# Recognition of a DUF3127 protein by an antibody Fv

The target is a DUF3127 domain-containing protein, and the sequence shown may be just one domain of it.

Target sequence: MEIKGRVVANLGVQKGRSKAGNEWSKATVVVEYGDQYPKKIALDNMKNADSFGALEVGTEGTFHIEVESREFNGRWYTSVNCWKWETTQQAPAQPVQQPVYQQTQAPKDDMGDPLPF

The starting binder is an antibody Fv, with residues numbered sequentially along its heavy and light chains.

Starting sequences: VH: EVQLQESGPSLVKPSQTLSLTCSVTGDSVTSNLRSWIRKFPGNKLEYMGYISESGSAYYHPSLKSRISITRDTSKNQYYLQLNSVTTEDTATYYCASGSLKVWGAGTTVTVSS VL: DIVLTQSPATLSVTPGDSVSLSCRASQSINKKLHWYQQKSHESPRLLIKYASQSLSGIPSRFSGSGSGTDFTLSINSVETEDFGMYFCQQVFELPLTFGGGTKLEIK

Here is the predicted structure of the unmutated complex.
Amino acid sequence: MEIKGRVVANLGVQKGRSKAGNEWSKATVVVEYGDQYPKKIALDNMKNADSFGALEVGTEGTFHIEVESREFNGRWYTSVNCWKWETTQQAPAQPVQQPVYQQTQAPKDDMGDPLPF
Amino acid sequence: EVQLQESGPSLVKPSQTLSLTCSVTGDSVTSNLRSWIRKFPGNKLEYMGYISESGSAYYHPSLKSRISITRDTSKNQYYLQLNSVTTEDTATYYCASGSLKVWGAGTTVTVSS
Amino acid sequence: DIVLTQSPATLSVTPGDSVSLSCRASQSINKKLHWYQQKSHESPRLLIKYASQSLSGIPSRFSGSGSGTDFTLSINSVETEDFGMYFCQQVFELPLTFGGGTKLEIK
Repeated sequence: MEIKGRVVANLGVQKGRSKAGNEWSKATVVVEYGDQYPKKIALDNMKNADSFGALEVGTEGTFHIEVESREFNGRWYTSVNCWKWETTQQAPAQPVQQPVYQQTQAPKDDMGDPLPF
Repeated sequence: EVQLQESGPSLVKPSQTLSLTCSVTGDSVTSNLRSWIRKFPGNKLEYMGYISESGSAYYHPSLKSRISITRDTSKNQYYLQLNSVTTEDTATYYCASGSLKVWGAGTTVTVSS
Repeated sequence: DIVLTQSPATLSVTPGDSVSLSCRASQSINKKLHWYQQKSHESPRLLIKYASQSLSGIPSRFSGSGSGTDFTLSINSVETEDFGMYFCQQVFELPLTFGGGTKLEIK
């Protein structure tokens, strides 16, 4: 499943420890999508949180997502995990979950510096 | 070297439409996000909006009903149109790249009878 | 909208002094804050990105710090060319917003 849209907020990288003591990182961005009735969706990434959390507000892209729900105390909670993204401002992210770091951030140029977005 | 230059009227009457042009040299207008920013008397800055590399626009919510940002790739220019101006729209208007690292020189527009 | 409050509004100093300019956000913006300088009759100039990242061509006497809601631009040993306006900008969410500015002027 994929969403084509624009990053309208970057909530940054959240870090914590599991009950087993393992450290985790999660990046969350909010994407606005849809033509006539735009909607906003929070997308998470844990495996490549630093790269996902580097997406600038205003960035357009295609976000490949997996939607999953988990039950807790009789309530169902849905998460939207972005496992791959392709943007116009940087090289496509490499979320193929390879054990070797092959992914580099898209190089910034003098005009293509994605600030403020 | 990339340069941005604003052009347009320095005086606009209330209720009229303010139209400004940003000419881009040293780069394609489509290779970066292109912004409009204004500075009011009293040094308050407002980010008005942008046109993206794909040609889609974003507008500040307070301006959304009367602002338009467009471009002409054949002229390597992008434009600001602000409808129904009042004296509160008197400001120096800047075009800038999406990184806000490169700015035009600015053009002062006065809205007055 | 995220409001950025800069203080002081005016800071009068002698060349050679070291100064700190404050920017406070109305909500946490992580490190998504930029600093700009605007001298008289010039366009704004980007000094610091993402709270603390330096840029090539910016004198090393400029530095930034902070995260969350409280941010500081520091100028170590102010030079005569440093006088002018300083603005912060949040890049955390649309609409992007600027602070009201701090005027750095000669005592």

The site centres on a target strand from Arg6 to Leu11 and a second segment from Glu56 to Glu60. Light Phe92 and Leu94, in CDR-L3, pair their backbones with target Asn10 and Val8. In CDR-H2, heavy Ser52, Ser54 and Ser56 hydrogen-bond to target Glu60.

All structures and binding effects described here are computed, not measured in a laboratory.

## 1. Light Val91Thr and Phe92Met

The variant with light Val91Thr and Phe92Met is predicted to bind more weakly than the starting design. Val91 only grazes target Val57, while Phe92 lies against Asn10 and Leu11. The edits add a hydroxyl and exchange a flat ring for a flexible chain. The variant cannot be placed reliably on the target, and neither edit can be singled out. Both are dropped.

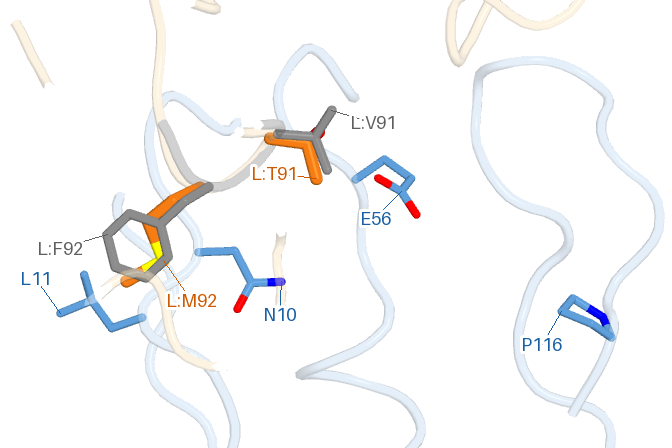
Light Val91Thr and Phe92Met near target Asn10, Leu11, Glu56 and Pro116, with old side chains gray, new ones orange and target residues blue. Dashes in these pictures mark polar contacts in a single prediction; some don't hold up in repeat predictions, and the text doesn't count them.

## 2. Heavy Tyr58Lys

With heavy Tyr58Lys, modelled binding drops. The CDR-H2 tyrosine rests against target Arg6, and aromatic rings are good partners for arginine. Lysine removes the ring and would bring like charges together. That is a plausible cause, although the variant's position is too uncertain to confirm it. Tyr58 stays.

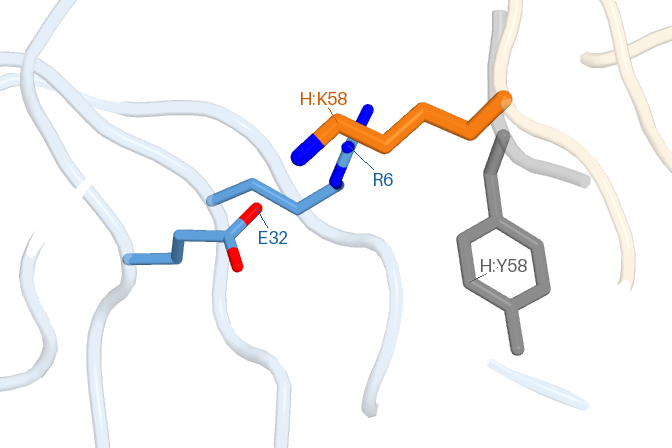
Heavy Tyr58Lys near target Arg6 and Glu32, with the variant laid onto the earlier design's pose.

## 3. Heavy Ala57Tyr and Gly98Val

Heavy Ala57Tyr with Gly98Val is expected to weaken binding. Ala57 in CDR-H2 brushes target Arg6, and Gly98 in CDR-H3 has no lasting contact. Both edits add bulk, and valine restricts backbone angles that glycine allows. Crowding or loop strain could be responsible, but no dependable arrangement emerges to show which. Neither edit is kept.

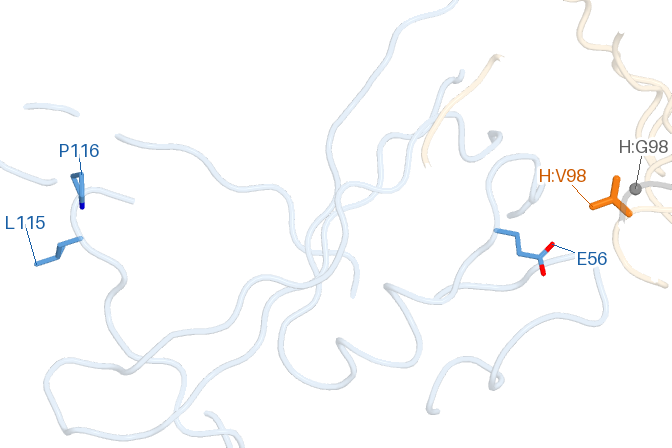
Heavy Gly98Val with target Glu56, Leu115 and Pro116.

## 4. Light Leu96Thr

Light Leu96Thr makes little difference to predicted binding. The Fv shifts on the target, but neither leucine nor threonine holds a consistent contact from this CDR-L3 position. A smaller, more polar side chain seems tolerated at this stage, and the starting design remains the running best.

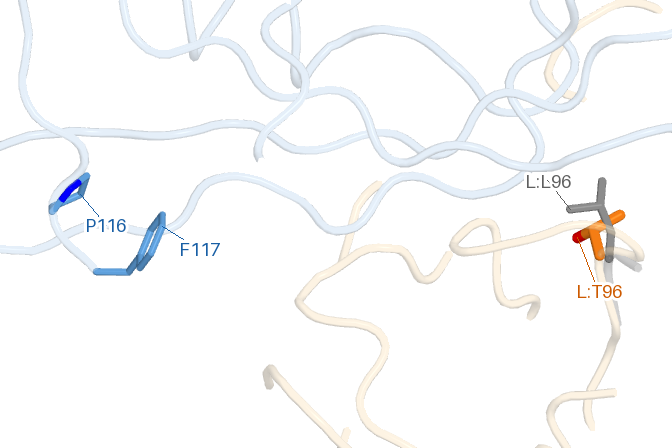
Light Leu96Thr with target Pro116 and Phe117.

## 5. Heavy Tyr58Leu and light Val91Thr

The variant with heavy Tyr58Leu and light Val91Thr is a weaker predicted binder than the running best. Leucine takes the ring away from target Arg6, this time without adding charge, and threonine puts a polar group near Val57. No clear binding mode results. Each position has already featured in a weaker variant, so either edit could matter, and both are set aside.

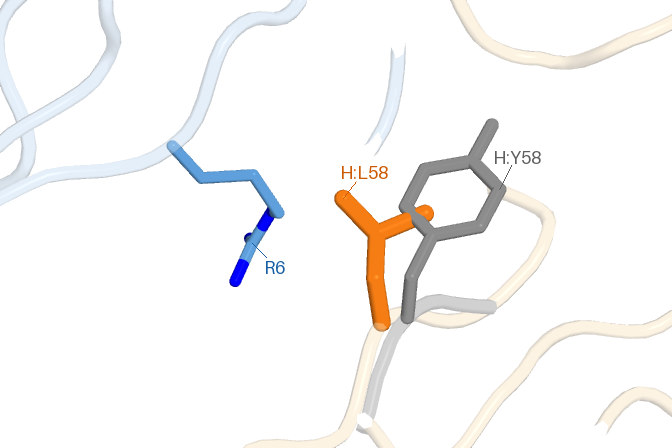
Heavy Tyr58Leu beside target Arg6.

## 6. Light Lys32Gln

With light Lys32Gln, modelled binding rises sharply. The CDR-L1 lysine simply leans on target Asn10. Glutamine hydrogen-bonds to the Asn10 backbone and lies along Asn10, Leu11 and Gly12. Its neutral amide probably suits this uncharged stretch because it can engage the backbone without the cost of burying a charge.

The Fv also repositions. Heavy Glu53 gains a hydrogen bond to target Thr88, the heavy Ser99 backbone bonds to Glu56, and light Asn30 meets Leu11, while light Phe92 gives up its packing against Asn10. This variant becomes the running best.

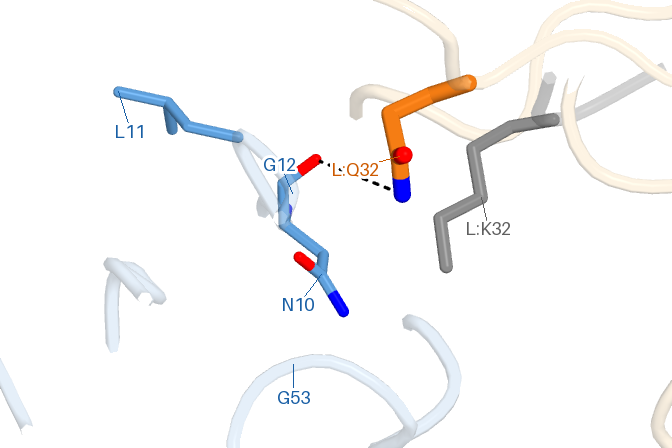
Light Lys32Gln with target Asn10, Leu11, Gly12 and Gly53.

## 7. Heavy Glu53Tyr

Heavy Glu53Tyr is expected to weaken binding. From CDR-H2, the glutamate both touches and hydrogen-bonds to target Thr88. Tyrosine spreads over Thr88 and Gln89 but loses the bond. This polar loop apparently rewards a well-placed acceptor more than a broad ring, and Glu53 is retained.

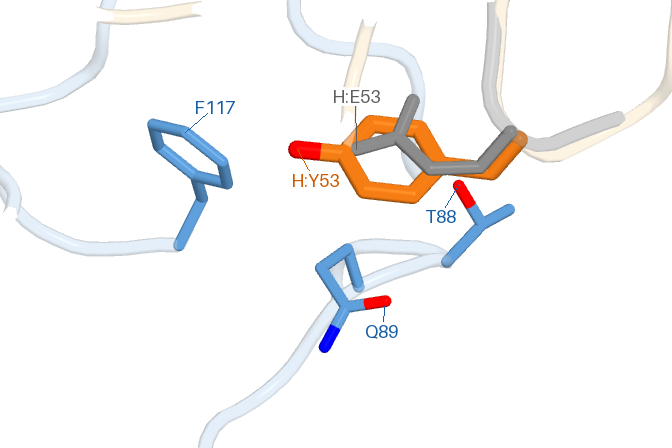
Heavy Glu53Tyr with target Thr88, Gln89 and Phe117, the old binder laid onto the new pose.

## 8. Heavy Ser99Gly

Heavy Ser99Gly leaves computed binding about the same. This CDR-H3 residue bonds to target Glu56 through its backbone, and glycine does likewise. The serine side chain therefore appears to add little. The running best is unchanged.

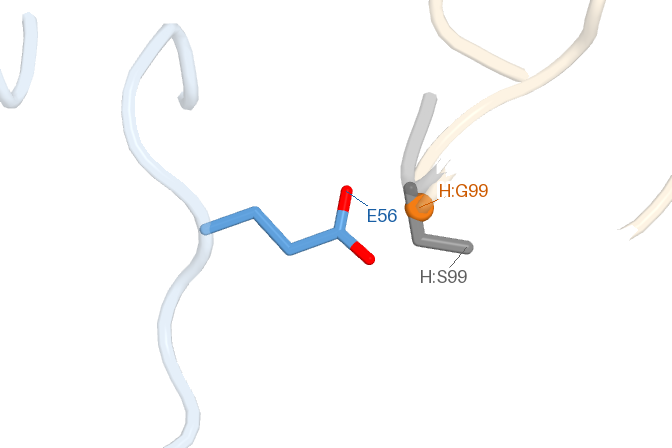
Heavy Ser99Gly beside target Glu56.

## 9. Light Phe92Met and Glu93Phe

The variant with light Phe92Met and Glu93Phe is predicted to bind less well than the running best. Met92 keeps the backbone bond to target Asn10 and the contact with Leu11, and Phe93 sits against Ala9 as glutamate does. The losses lie elsewhere: light Leu94 no longer bonds to or rests against Val8, and light Asn30 leaves Leu11. The edits may together disturb the alignment of CDR-L3 with the target strand. Neither is carried forward.

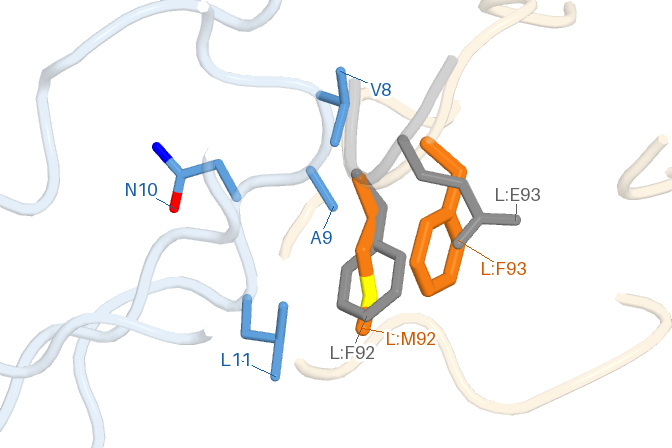
Light Phe92Met and Glu93Phe along target Val8, Ala9, Asn10 and Leu11.

## 10. Heavy Ser56Thr

With heavy Ser56Thr, modelled binding holds steady. Serine hydrogen-bonds to target Glu60, whereas threonine, despite its hydroxyl, only skims it. Neighbouring heavy Ser52 and Ser54 may satisfy the carboxylate well enough to cover the loss. Ser56 stays.

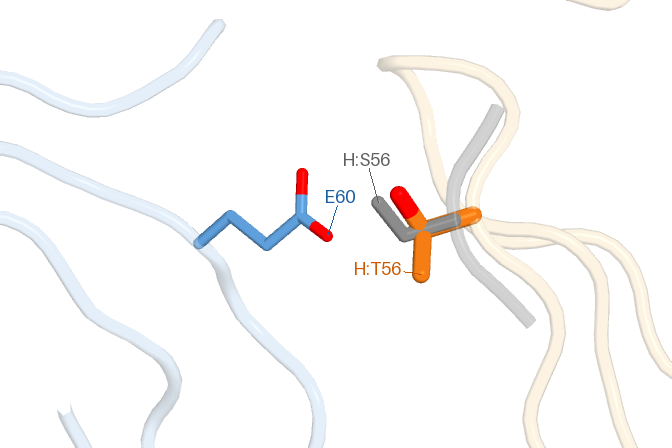
Heavy Ser56Thr beside target Glu60.

## 11. Heavy Glu53Gly and Ser99Pro

Heavy Glu53Gly with Ser99Pro is expected to weaken binding. Glycine forfeits the hold on target Thr88 and makes only faint contact with Gln89. Proline, which has no backbone NH, touches Glu56 without bonding to it. Light Asn30 also parts from target Leu11, and light Leu96 from Val57. Losing the Thr88 bond echoes variant 7, but the effects cannot be separated here. Both edits are discarded.

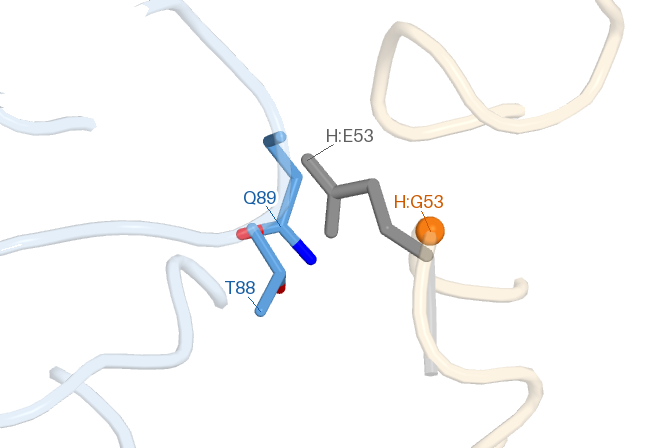
Heavy Glu53Gly with target Thr88 and Gln89.

## 12. Heavy Leu33Glu

Heavy Leu33Glu makes predicted binding weaker. The CDR-H1 leucine lies against target Gly58. Glutamate instead brings a negative charge close to target Glu56, and the heavy Ser99 backbone loses its bond to that residue. Repulsion, along with the lost nonpolar contact, is the likely explanation. Leu33 remains.

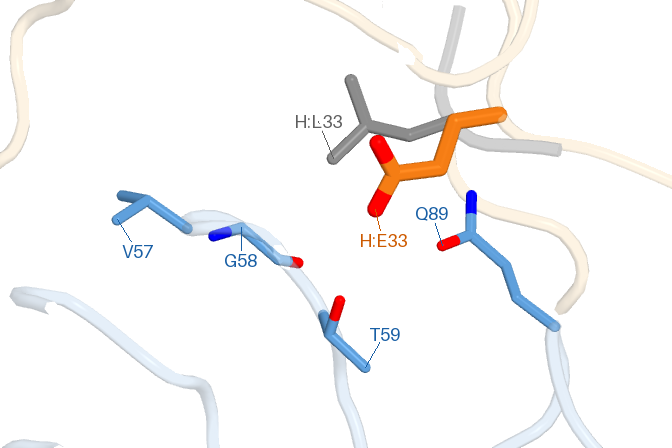
Heavy Leu33Glu with target Val57, Gly58, Thr59 and Gln89.

## 13. Light Val91Phe and Phe92Met

The variant with light Val91Phe and Phe92Met is a far weaker predicted binder than the running best. Val91 sits just within reach of target Asn10 and Val57, beside the backbone pairing at position 92. The variant has no trustworthy placement. Since Met92 preserves that pairing in variant 9, crowding by Phe91 is a reasonable suspicion, though it is never tested alone. Neither edit is adopted.

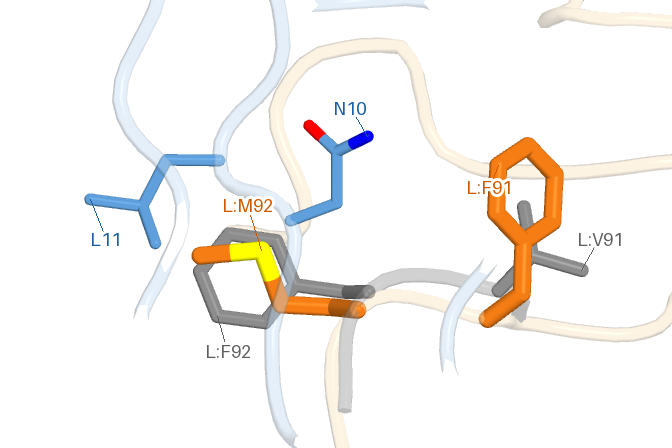
Light Val91Phe and Phe92Met near target Asn10 and Leu11, with the variant laid onto the earlier design's pose.

## 14. Light Gln32Asp

With light Gln32Asp, modelled binding falls steeply. Glutamine bonds to the target Asn10 backbone and follows the strand to Gly12, but the aspartate variant finds no settled position. Aspartate is shorter, is charged and normally cannot donate a side-chain hydrogen bond. Taken with the original lysine, this suggests that the site prefers a neutral amide with enough reach to a charge of either sign. Gln32 is kept.

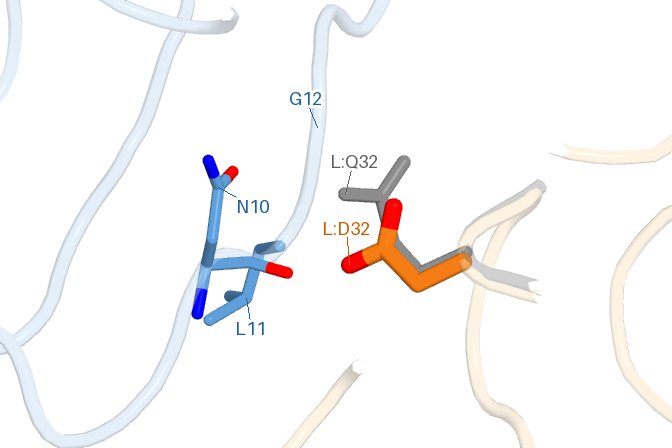
Light Gln32Asp near target Asn10, Leu11 and Gly12, with the variant laid onto the earlier design's pose.

## 15. Light Asn30Tyr and Leu94Trp

Light Asn30Tyr with Leu94Trp is expected to improve binding greatly. In CDR-L1, Tyr30 stays against target Leu11 but lacks asparagine's hydrogen bond to its backbone. Trp94 keeps the backbone pairing with Val8 without leucine's packing against Val8 and Val57. Elsewhere, heavy Tyr58 now touches and hydrogen-bonds to target Glu60, light Phe92 returns to Asn10, and heavy Ser99 releases Glu56.

The contacts at the edited positions do not explain so large a gain. The rings may help seat the whole Fv, but neither edit can take the credit alone. Both are carried forward.

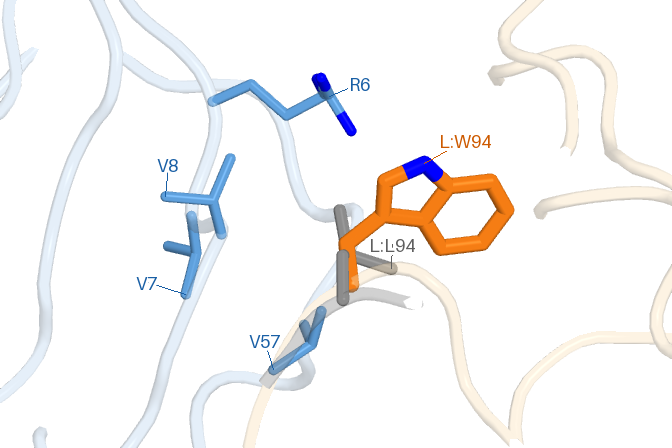
Light Leu94Trp with target Arg6, Val7, Val8 and Val57.

## The final design

The best design overall carries light Asn30Tyr, Lys32Gln and Leu94Trp, with the heavy chain unchanged. Its interface is modelled with confidence, and it is predicted to bind far better than the start.

Final sequences: VH: EVQLQESGPSLVKPSQTLSLTCSVTGDSVTSNLRSWIRKFPGNKLEYMGYISESGSAYYHPSLKSRISITRDTSKNQYYLQLNSVTTEDTATYYCASGSLKVWGAGTTVTVSS VL: DIVLTQSPATLSVTPGDSVSLSCRASQSIYKQLHWYQQKSHESPRLLIKYASQSLSGIPSRFSGSGSGTDFTLSINSVETEDFGMYFCQQVFEWPLTFGGGTKLEIK

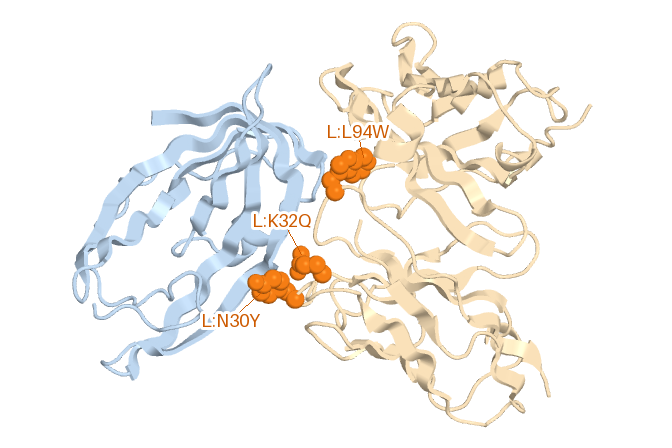
The whole final complex, with the target pale blue, the binder pale orange and side chains that differ from the start as orange spheres.

## What the target wants

Along the target strand from Val8 to Gly12, the predictions favor backbone recognition. Light positions 92 and 94 pair with Asn10 and Val8, and a neutral glutamine at light 32 bonds to the Asn10 backbone. They also favor light Tyr30 and Trp94 as a pair, with Tyr30 and Phe92 covering target Leu11.

On the heavy side, they favor hydroxyls around target Glu60, from Ser52, Ser54, Ser56 and Tyr58, with the Tyr58 ring against Arg6. An acceptor such as Glu53 suits target Thr88, and nonpolar Leu33 suits the surface at Gly58. Glycine is tolerated at heavy 99, and threonine at heavy 56.

The predictions disfavor a charge at light 32, an acid at heavy 33 near target Glu56, and lysine at heavy 58 near Arg6. Light Val91 and Phe92 are best preserved, although the evidence there comes only from combined edits.